Engineer: What is the target?

Analyst: It is BaeB, a putative zinc-dependent hydrolase of polyketide biosynthesis from Actinomycetes, or possibly one domain of it.

Engineer: The binder is a nanobody, and both chains are numbered sequentially, with no antibody scheme.

Target: MIDAAGLRITVMATPGHTADSLSFVLDDAVLTADTVLGRGTTVIDTEDGSLGDYLESLRRLRGMGPRMVLPGHGPELPNLDAVASGYLAHREQRLNQVRSALTELGEDATARQIVEHVYVDVDEELWGAAEWSVQAQLDYLRAH

Starting nanobody: EVQLVESGGGLVQAGGSLRLSCVASGITLYNRLIAWYRQPPGNERDWVATISDDSTKYADSVKGRFTVSRDNAKNTLYLQMNSLEPEDTATYYCWDLEFNIWGQGTLVTVSS

Predicted starting complex, target first:
């Protein structure tokens, strides 16, 4: 805990996108790294992050109640608990899509095969980005 | 809850212009891969354009006429559509790749 300029600040490790991601928790707000609640297509850096760590970070943030979220970029988001819960729900839905694909295609299915199964309406130009996302989920499911 | 909401659709004459908006709530749009799709009446959904970081890509049928952009301060994605043709008539959707979520769509009708 850091006390600066009349503010109580708790530094919290929120790894997942990178191992070094941090969030700064105040009484009424949290300043998140871009990587937890704000960053786009590549949620997980293949060199430095894991989906398991990301999910645990979200669960810890969800437990902190209705603080305001100050992401690194973009507008503030009200209610940290609601934001983290929404992200977790969508991540679980994505994991369930991959689990279902593995059941239908076989446990040895590749990320590309799963993308072709799950992303039916997505143009081929987008499959590369989708493969990176699916691979992170496969790595998680196969390790847990 | 994460939501994407499209607006700005309507009736426009061929050769005209429209700007569509996609407003996000529950997430920030910064550096997310977001795409515009369209579904002509009675047809399948077609890819229109994608924005990722500072990179943009367009379907051949709209290249040079449509421009996608992002306003991070307003958490809004835009699709500027110029030189509209009747074949551009469709319901337009924005889509987020990472969460695989779609907006509810906004109807664009281009008359001759």
């Amino acid at each position: 805990m850091i006390d600066a300029a009349g503010l109580r600040i708790t530094v919290m490790a929120t790894p997942g996108h990178t191992a070094d991601s941090l969030s700064f928790v105040l009484d009424d707000a949290v300043l998140t790294a871009d990587t937890v609640l704000g960053r786009g297509t590549t949620v997980i850096d293949t060199e430095d992050g894991s989906l398991g760590d990301y999910l645990e970070s979200l669960r810890r943030l969800r437990g902190m109640g209705p603080r305001m979220v100050l992401p690194g970029h973009g507008p503030e988001l009200p209610n940290l608990d609601a934001v983290a819960s929404g992200y977790l729900a969508h991540r679980e839905q994505r994991l369930n899509q991959v689990r279902s694909a593995l059941t239908e295609l076989g446990e040895d299915a590749t990320a590309r095969q799963i993308v072709e199964h799950v992303y039916v309406d997505v143009d081929e130009e987008l499959w590369g980005a989708a493969e990176w996302s699916v691979q992170a989920q496969l790595d998680y499911l196969r390790a847990h | 809850e994460v939501q994407l909401v499209e607006s700005g659709g309507g009736l426009v004459q061929a050769g005209g212009s429209l700007r569509l908006s996609c407003v996000a709530s529950g997430i920030t749009l910064y550096n997310r891969l977001i795409a515009w799709y369209r579904q002509p009446p009675g047809n399948e959904r077609d890819w229109v354009a994608t924005i990722s970081d500072d990179s943009t890509k367009y379907a051949d049928s709209v290249k040079g006429r449509f421009t996608v952009s992002r306003d991070n301060a307003k958490n809004t994605l835009y699709l500027q559509m110029n030189s509209l043709e009747p074949e551009d008539t469709a319901t337009y959707y924005c889509w987020d790749l990472e969460f695989n979520i779609w907006g509810q769509g906004t109807l664009v009708t281009v008359s001759s």

Where is the site?

Analyst: It spans target helices carrying Tyr87, His90, Arg91, Arg94 and Leu126, along with loops around Gly40, His73 and Asp123. Every structure and effect we discuss is computed by a model, not measured.

Engineer: Mutations are always in the nanobody, and the partners we name are the target's. Thr28 in CDR1 hydrogen-bonds to the Gly38 backbone and rests against Pro71 and Leu77. What does Thr28 to Tyr do?

Analyst: It is predicted to be neutral, so the start remains our working design. The ring adds contacts with Leu37, Gly74 and Pro75, and the residue hydrogen-bonds to Pro75 and Tyr87. Losing the Gly38 bond may offset those gains.

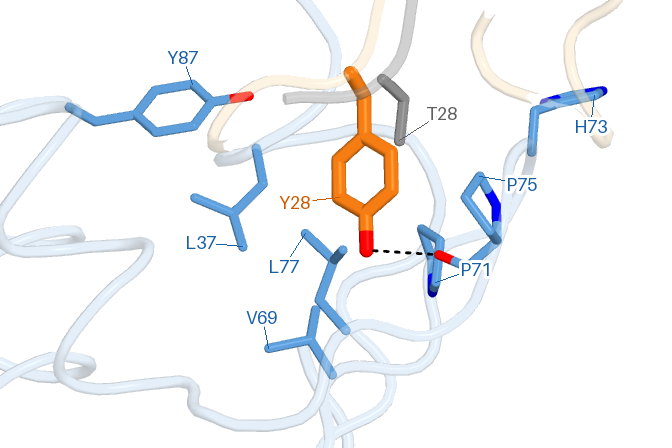
Thr28 to Tyr near Leu37, Pro71 and Pro75, with the old side chain gray, the new one orange and target residues blue. Each close-up shows one of several predicted models, with close polar atoms joined by dashes; the text follows the consensus of the predictions, so the two can differ.

Engineer: Arg32 in CDR1 lies against Gly40, and Lys57 in CDR2 grazes Glu125. What about Arg32 to Asn with Lys57 to Arg?

Analyst: The pair is predicted to weaken binding. The model cannot place this mutant reliably, and neither mutation can be singled out.

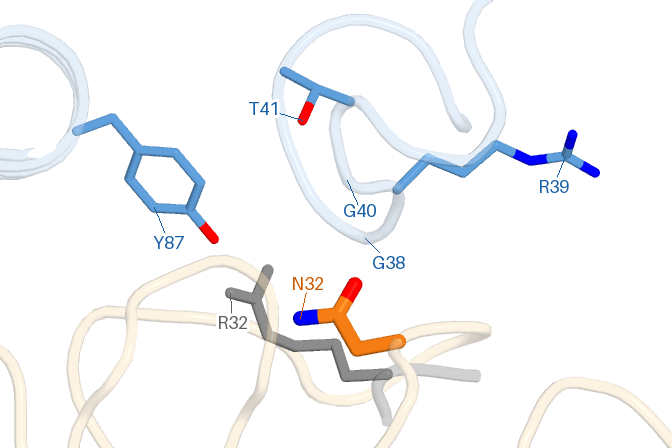
Arg32 to Asn near the target's Arg39, Gly40 and Tyr87.

Engineer: Suppose Thr28, with its bond to Gly38, goes to Met.

Analyst: That is computed to be unfavorable. The pose is uncertain, but methionine may give up the hydroxyl's bond without offering the broad contact of a ring.

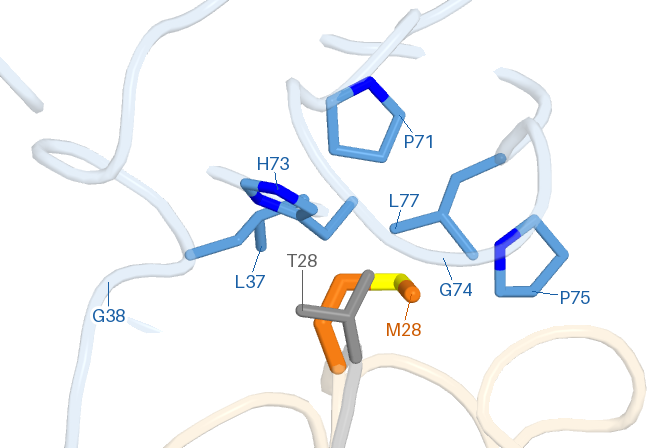
Thr28 to Met near the target's Gly38, Pro71 and Leu77.

Engineer: Tyr30 in CDR1 leans on His73, while Trp95 in CDR3 covers Tyr119, Val122 and Leu126. How does Tyr30 to Phe with Trp95 to Pro fare?

Analyst: It is predicted to weaken binding greatly, and no dependable pose emerges. Proline removes a large hydrophobic surface and could distort the backbone, though the lost tyrosine hydroxyl may matter too.

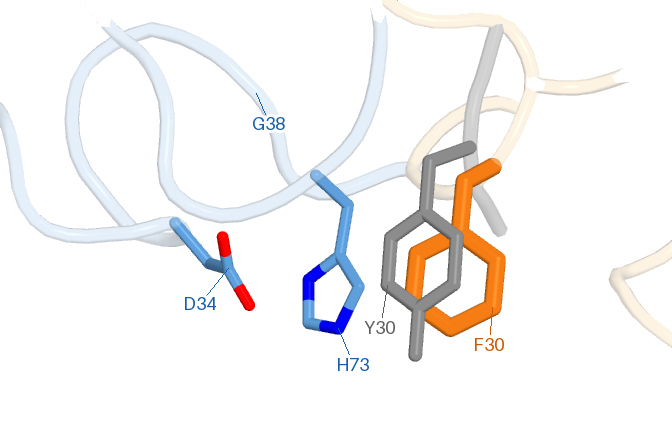
Tyr30 to Phe, overlaid on the earlier pose, near the target's Asp34, Gly38 and His73.

Engineer: In CDR1, Arg32 meets Gly40 and Leu33 meets Leu126. What happens with Arg32 to His and Leu33 to Phe?

Analyst: Together they are predicted to be deleterious. With the placement unresolved, either the lost charge or the extra bulk could be responsible.

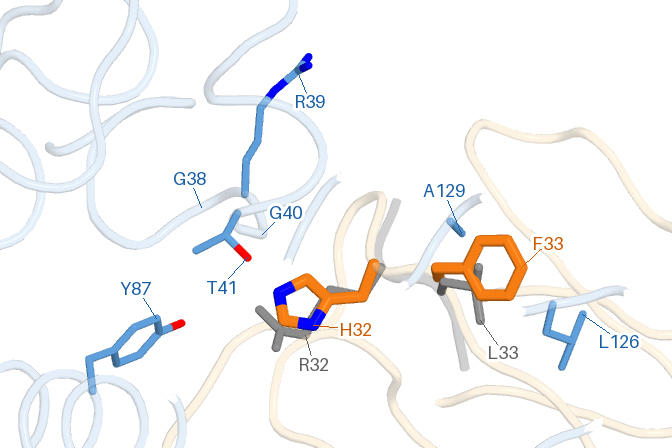
Arg32 to His and Leu33 to Phe near the target's Gly40, Tyr87 and Leu126.

Engineer: Gly26 in CDR1 only brushes Val83 and Tyr87. What if Gly26 to Phe accompanies Trp95 to Thr, at the Tyr119, Val122 and Leu126 patch?

Analyst: This is computed to be highly unfavorable, with no trustworthy pose. Both mutants lacking Trp95 suffer badly, which suggests its ring matters, but each carries a second mutation.

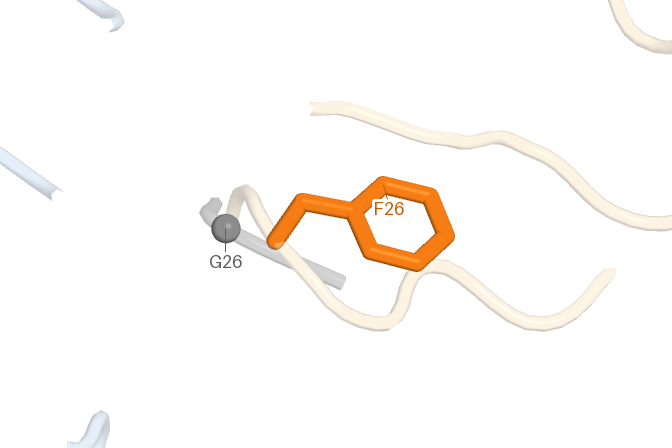
Gly26 to Phe, overlaid on the earlier pose, with no target residue near enough to draw.

Engineer: And Tyr30 to Met alone, at the His73 contact?

Analyst: Binding is predicted to weaken. The new contacts are uncertain, but a flexible chain may support the histidine less well than tyrosine's flat ring.

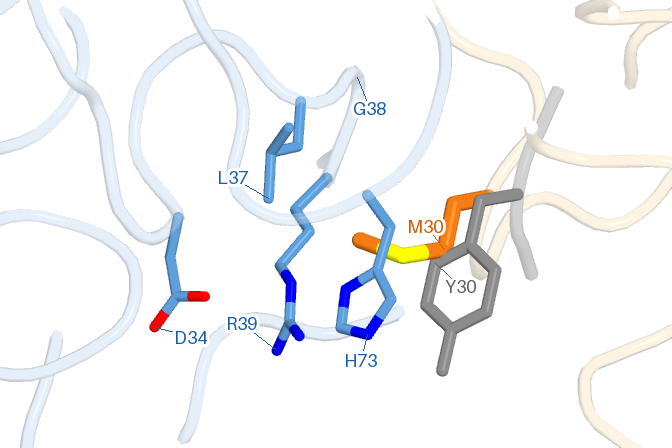
Tyr30 to Met near the target's Asp34, Leu37 and His73.

Engineer: Phe99 in CDR3 nestles against Tyr87, His90 and Arg91. What does Phe99 to Tyr do?

Analyst: The added hydroxyl is predicted to be deleterious. Perhaps it lacks room or a bonding partner, although no reliable pose is available to show that.

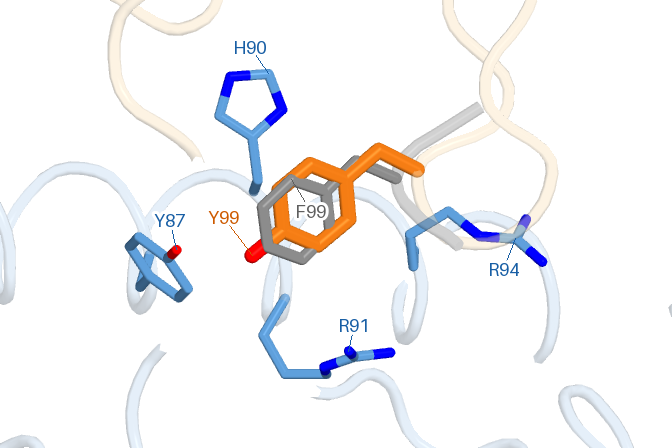
Phe99 to Tyr near the target's Tyr87, His90, Arg91 and Arg94.

Engineer: Ile27 in CDR1 touches Tyr87. Glu98 in CDR3 forms a salt bridge with Arg91 and hydrogen-bonds to Ser133 and, through its backbone, Arg94. What about Ile27 to Tyr with Glu98 to Asp?

Analyst: The pair is predicted to strengthen binding and becomes the working design. Tyr27 stays against Tyr87. Asp98 keeps the salt bridge and both hydrogen bonds, while adding contact with Gly40 and bonds to Thr41's side chain and backbone. The shorter acid may fit this polar spot better, though the two mutations are not separated here.

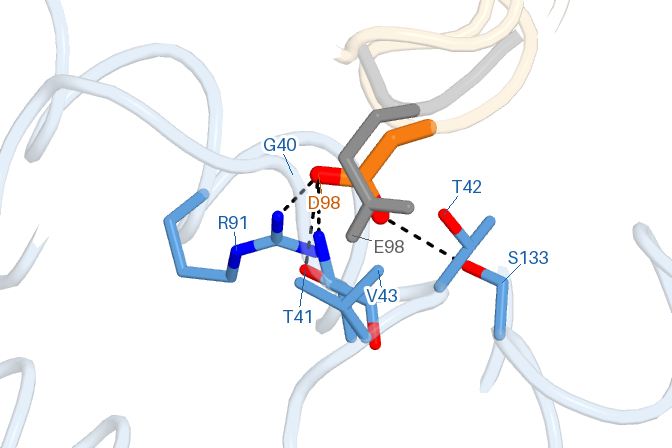
Glu98 to Asp near the target's Thr41, Arg91 and Ser133.

Engineer: Thr50 in CDR2 sits against Leu126. How about Thr50 to Ala?

Analyst: It is predicted to be neutral, and we keep threonine. Alanine hardly reaches Leu126, so that contact probably contributes little.

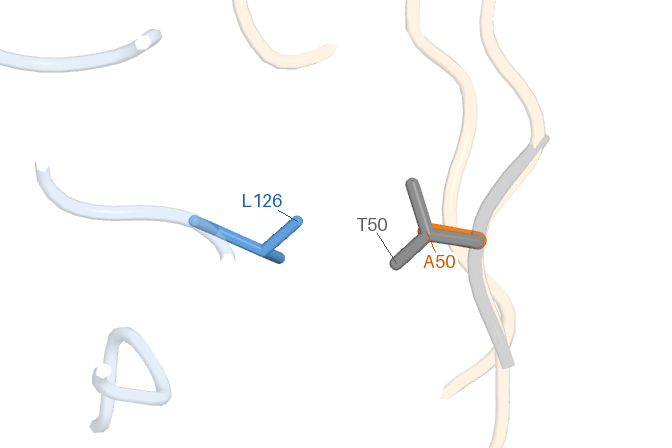
Thr50 to Ala beside the target's Leu126.

Engineer: Thr28 now hydrogen-bonds to the His73 backbone and, through its own backbone, to Tyr87. What does Thr28 to Tyr do in this setting?

Analyst: Here it is computed to be favorable, and it joins the working design. Tyr28 spreads over Leu37, Val69, Pro71, Gly74, Pro75 and Leu77, keeps the Tyr87 bond and gains one to the Pro75 backbone. A ring with a polar tip plausibly suits this largely hydrophobic patch. Its contacts resemble those in the earlier neutral mutant, so they don't fully explain the difference, but the background evidently matters.

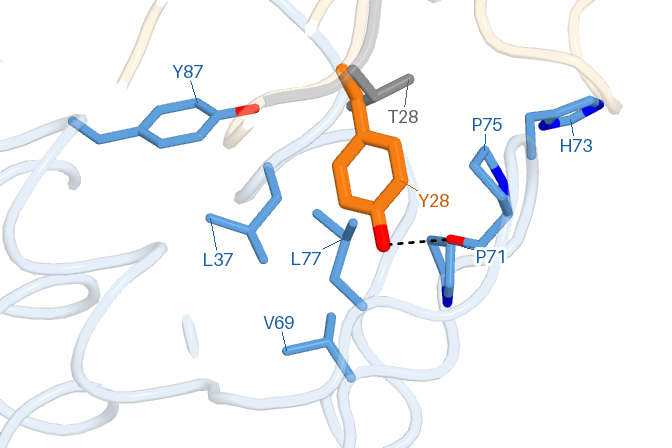
Thr28 to Tyr near the target's Leu37, Val69, Pro71 and Pro75.

Engineer: Ser52 in CDR2 has no consistent partner, and Asn100 in CDR3 lies against Arg94. What about Ser52 to Arg with Asn100 to Asp?

Analyst: They are predicted to be beneficial, and both are carried forward. Arg52 reaches the Thr42 backbone with a hydrogen bond. Asp100 forms a salt bridge with Arg94 and hydrogen-bonds to Gln97. Longer reach and complementary charge could each help.

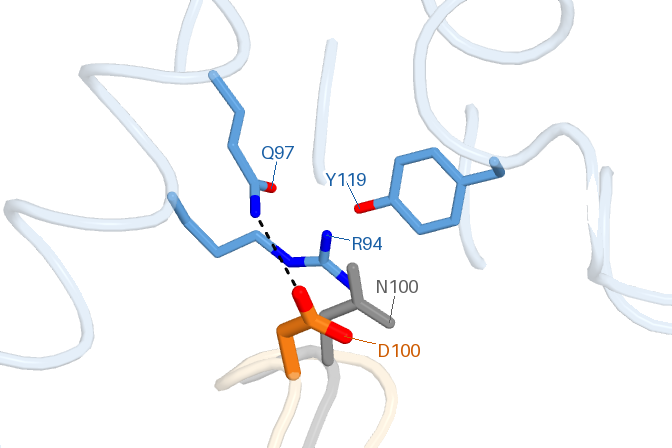
Asn100 to Asp near the target's Arg94, Gln97 and Tyr119.

Engineer: Tyr27 rests on Tyr87, and Asp98 links Thr41, Arg91 and Ser133. What follows from Tyr27 to Asn with Asp98 to Ser?

Analyst: Binding is predicted to weaken sharply, and the model finds no convincing pose. Serine cannot form the salt bridge and asparagine has no ring, so either loss could contribute.

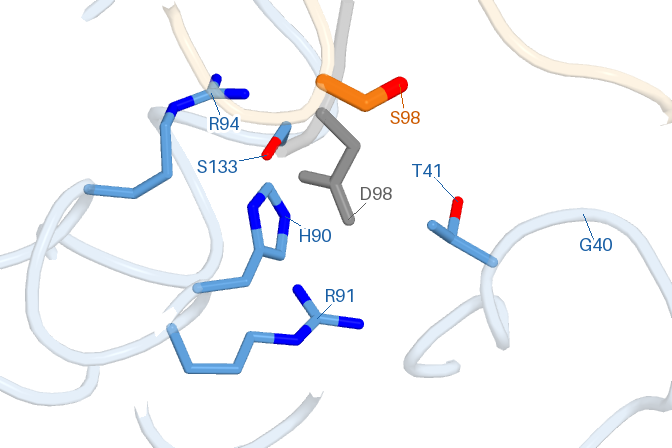
Asp98 to Ser near the target's Thr41, Arg91 and Ser133.

Engineer: Consider Tyr27 to Ile, beside Tyr87, with Tyr28 to Thr, on the patch around Pro71.

Analyst: That double reversion is computed to be unfavorable. Ile27 still touches Tyr87, but Thr28 keeps only Pro71 and Leu77 from the patch and loses the Pro75 bond. The reduced coverage is a likely cause.

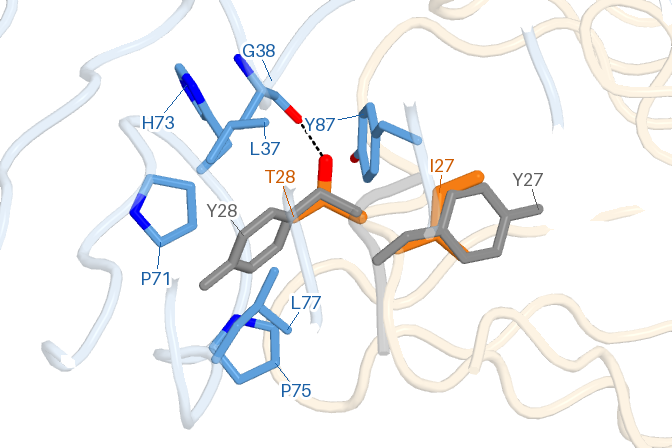
Tyr27 to Ile and Tyr28 to Thr near the target's Pro71, Leu77 and Tyr87.

Engineer: And Tyr28 to Thr alone, on that same patch?

Analyst: It too is predicted to weaken binding. Threonine retains only a Leu37 contact and its backbone bond to Tyr87. This isolates the value of Tyr28 in this background, and leaves that of Tyr27 unsettled.

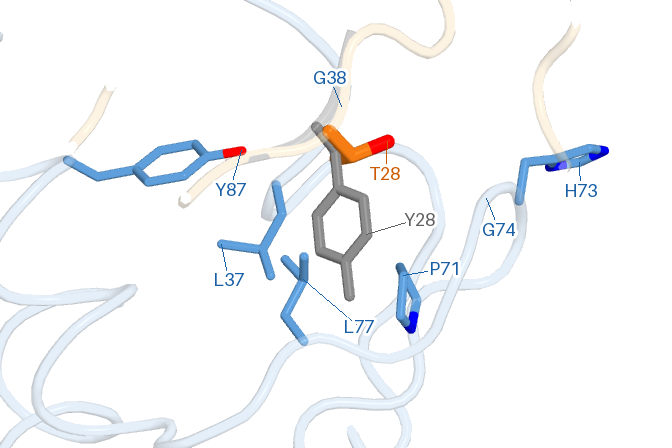
Tyr28 to Thr near the target's Leu37, Pro71 and Tyr87.

Engineer: Arg32 now just skims Gly38, Arg39, Gly40 and Tyr87, while Asp98 bonds to Thr41, Arg91, Arg94 and Ser133. What about Arg32 to Asn with Asp98 to Glu?

Analyst: The combination is predicted to be strongly deleterious. Asn32 remains at the margin. Glu98 keeps Arg91 and Thr41 and reaches Thr42, but loses the Ser133 and Arg94 bonds. The longer acid may fit poorly, although Asn32 also appears in an earlier unfavorable mutant and could share the blame.

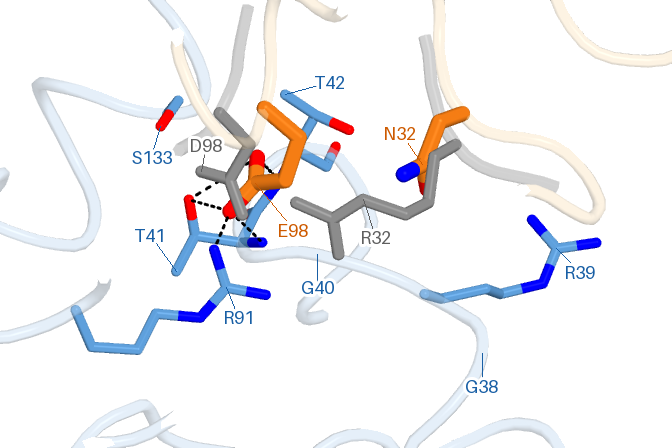
Asp98 to Glu and Arg32 to Asn near the target's Gly40, Thr41, Arg91 and Ser133.

Engineer: Tyr28 covers the Pro71 patch, and Asp100 pairs with Arg94 and Gln97. What if Tyr28 to Thr comes with Asp100 to Asn?

Analyst: That is computed to be very unfavorable. Thr28 again abandons most of the patch, and Asn100 keeps the Gln97 bond without the salt bridge. The binder's Arg32 also sits near the target's like-charged Arg91. Since the drop exceeds that from Tyr28 to Thr alone, the charge on Asp100 probably helps.

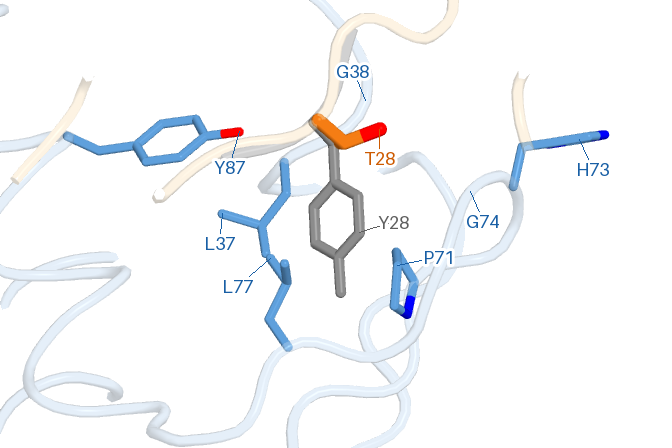
Tyr28 to Thr near the target's Leu37, Pro71 and Leu77.

Engineer: Tyr28 hydrogen-bonds to Pro75. Leu97 in CDR3 touches Tyr119 and Ala130, with a backbone bond to Arg94. How does Tyr28 to Phe with Leu97 to Lys fare?

Analyst: It is predicted to weaken binding severely, leaving the pose undetermined. Phenylalanine lacks the hydroxyl, and lysine brings positive charge to a hydrophobic contact near the target's Arg94. Either could be costly.

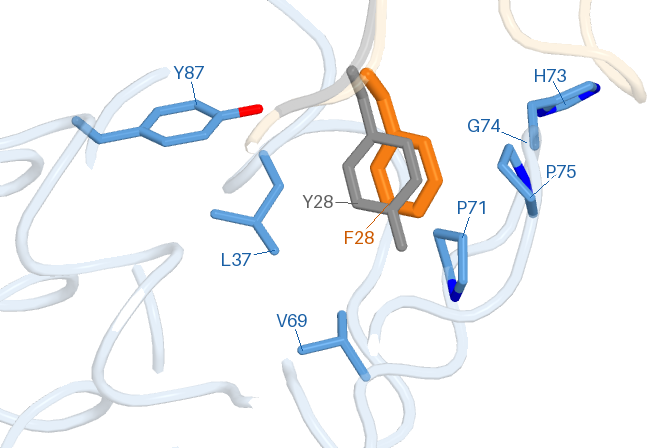
Tyr28 to Phe, overlaid on the earlier pose, near the target's Leu37, Pro71 and Pro75.

Engineer: Which design comes out best overall?

Analyst: The one carrying Ile27 to Tyr, Thr28 to Tyr, Ser52 to Arg, Glu98 to Asp and Asn100 to Asp. It is predicted to bind far better than the start, with moderate confidence in the modelled interface.

Its sequence is: EVQLVESGGGLVQAGGSLRLSCVASGYYLYNRLIAWYRQPPGNERDWVATIRDDSTKYADSVKGRFTVSRDNAKNTLYLQMNSLEPEDTATYYCWDLDFDIWGQGTLVTVSS

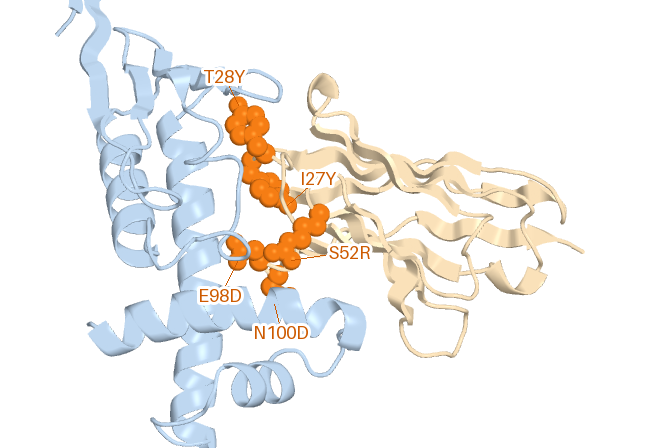
The whole final complex, with the target pale blue, the binder pale orange and side chains that differ from the start as orange spheres.

Engineer: So what does this target want from a binder?

Analyst: The predictions favor acids in CDR3 facing the target's arginines: Asp98 between Thr41, Arg91 and Ser133, and Asp100 against Arg94. Alongside those, they favor Tyr28 over the patch around Pro71, Tyr30 against His73, and Phe99 against Tyr87 and His90.

With less certainty, because their mutations come only in pairs, they support keeping hydrophobic Trp95 and Leu97 near the target's Tyr119, along with Tyr27, Arg32 and Arg52. Position 50 tolerates alanine. The predictions argue against removing either acid's charge, shrinking the rings at 28, 30 or 95, adding a hydroxyl at 99, or putting a positive charge at 97.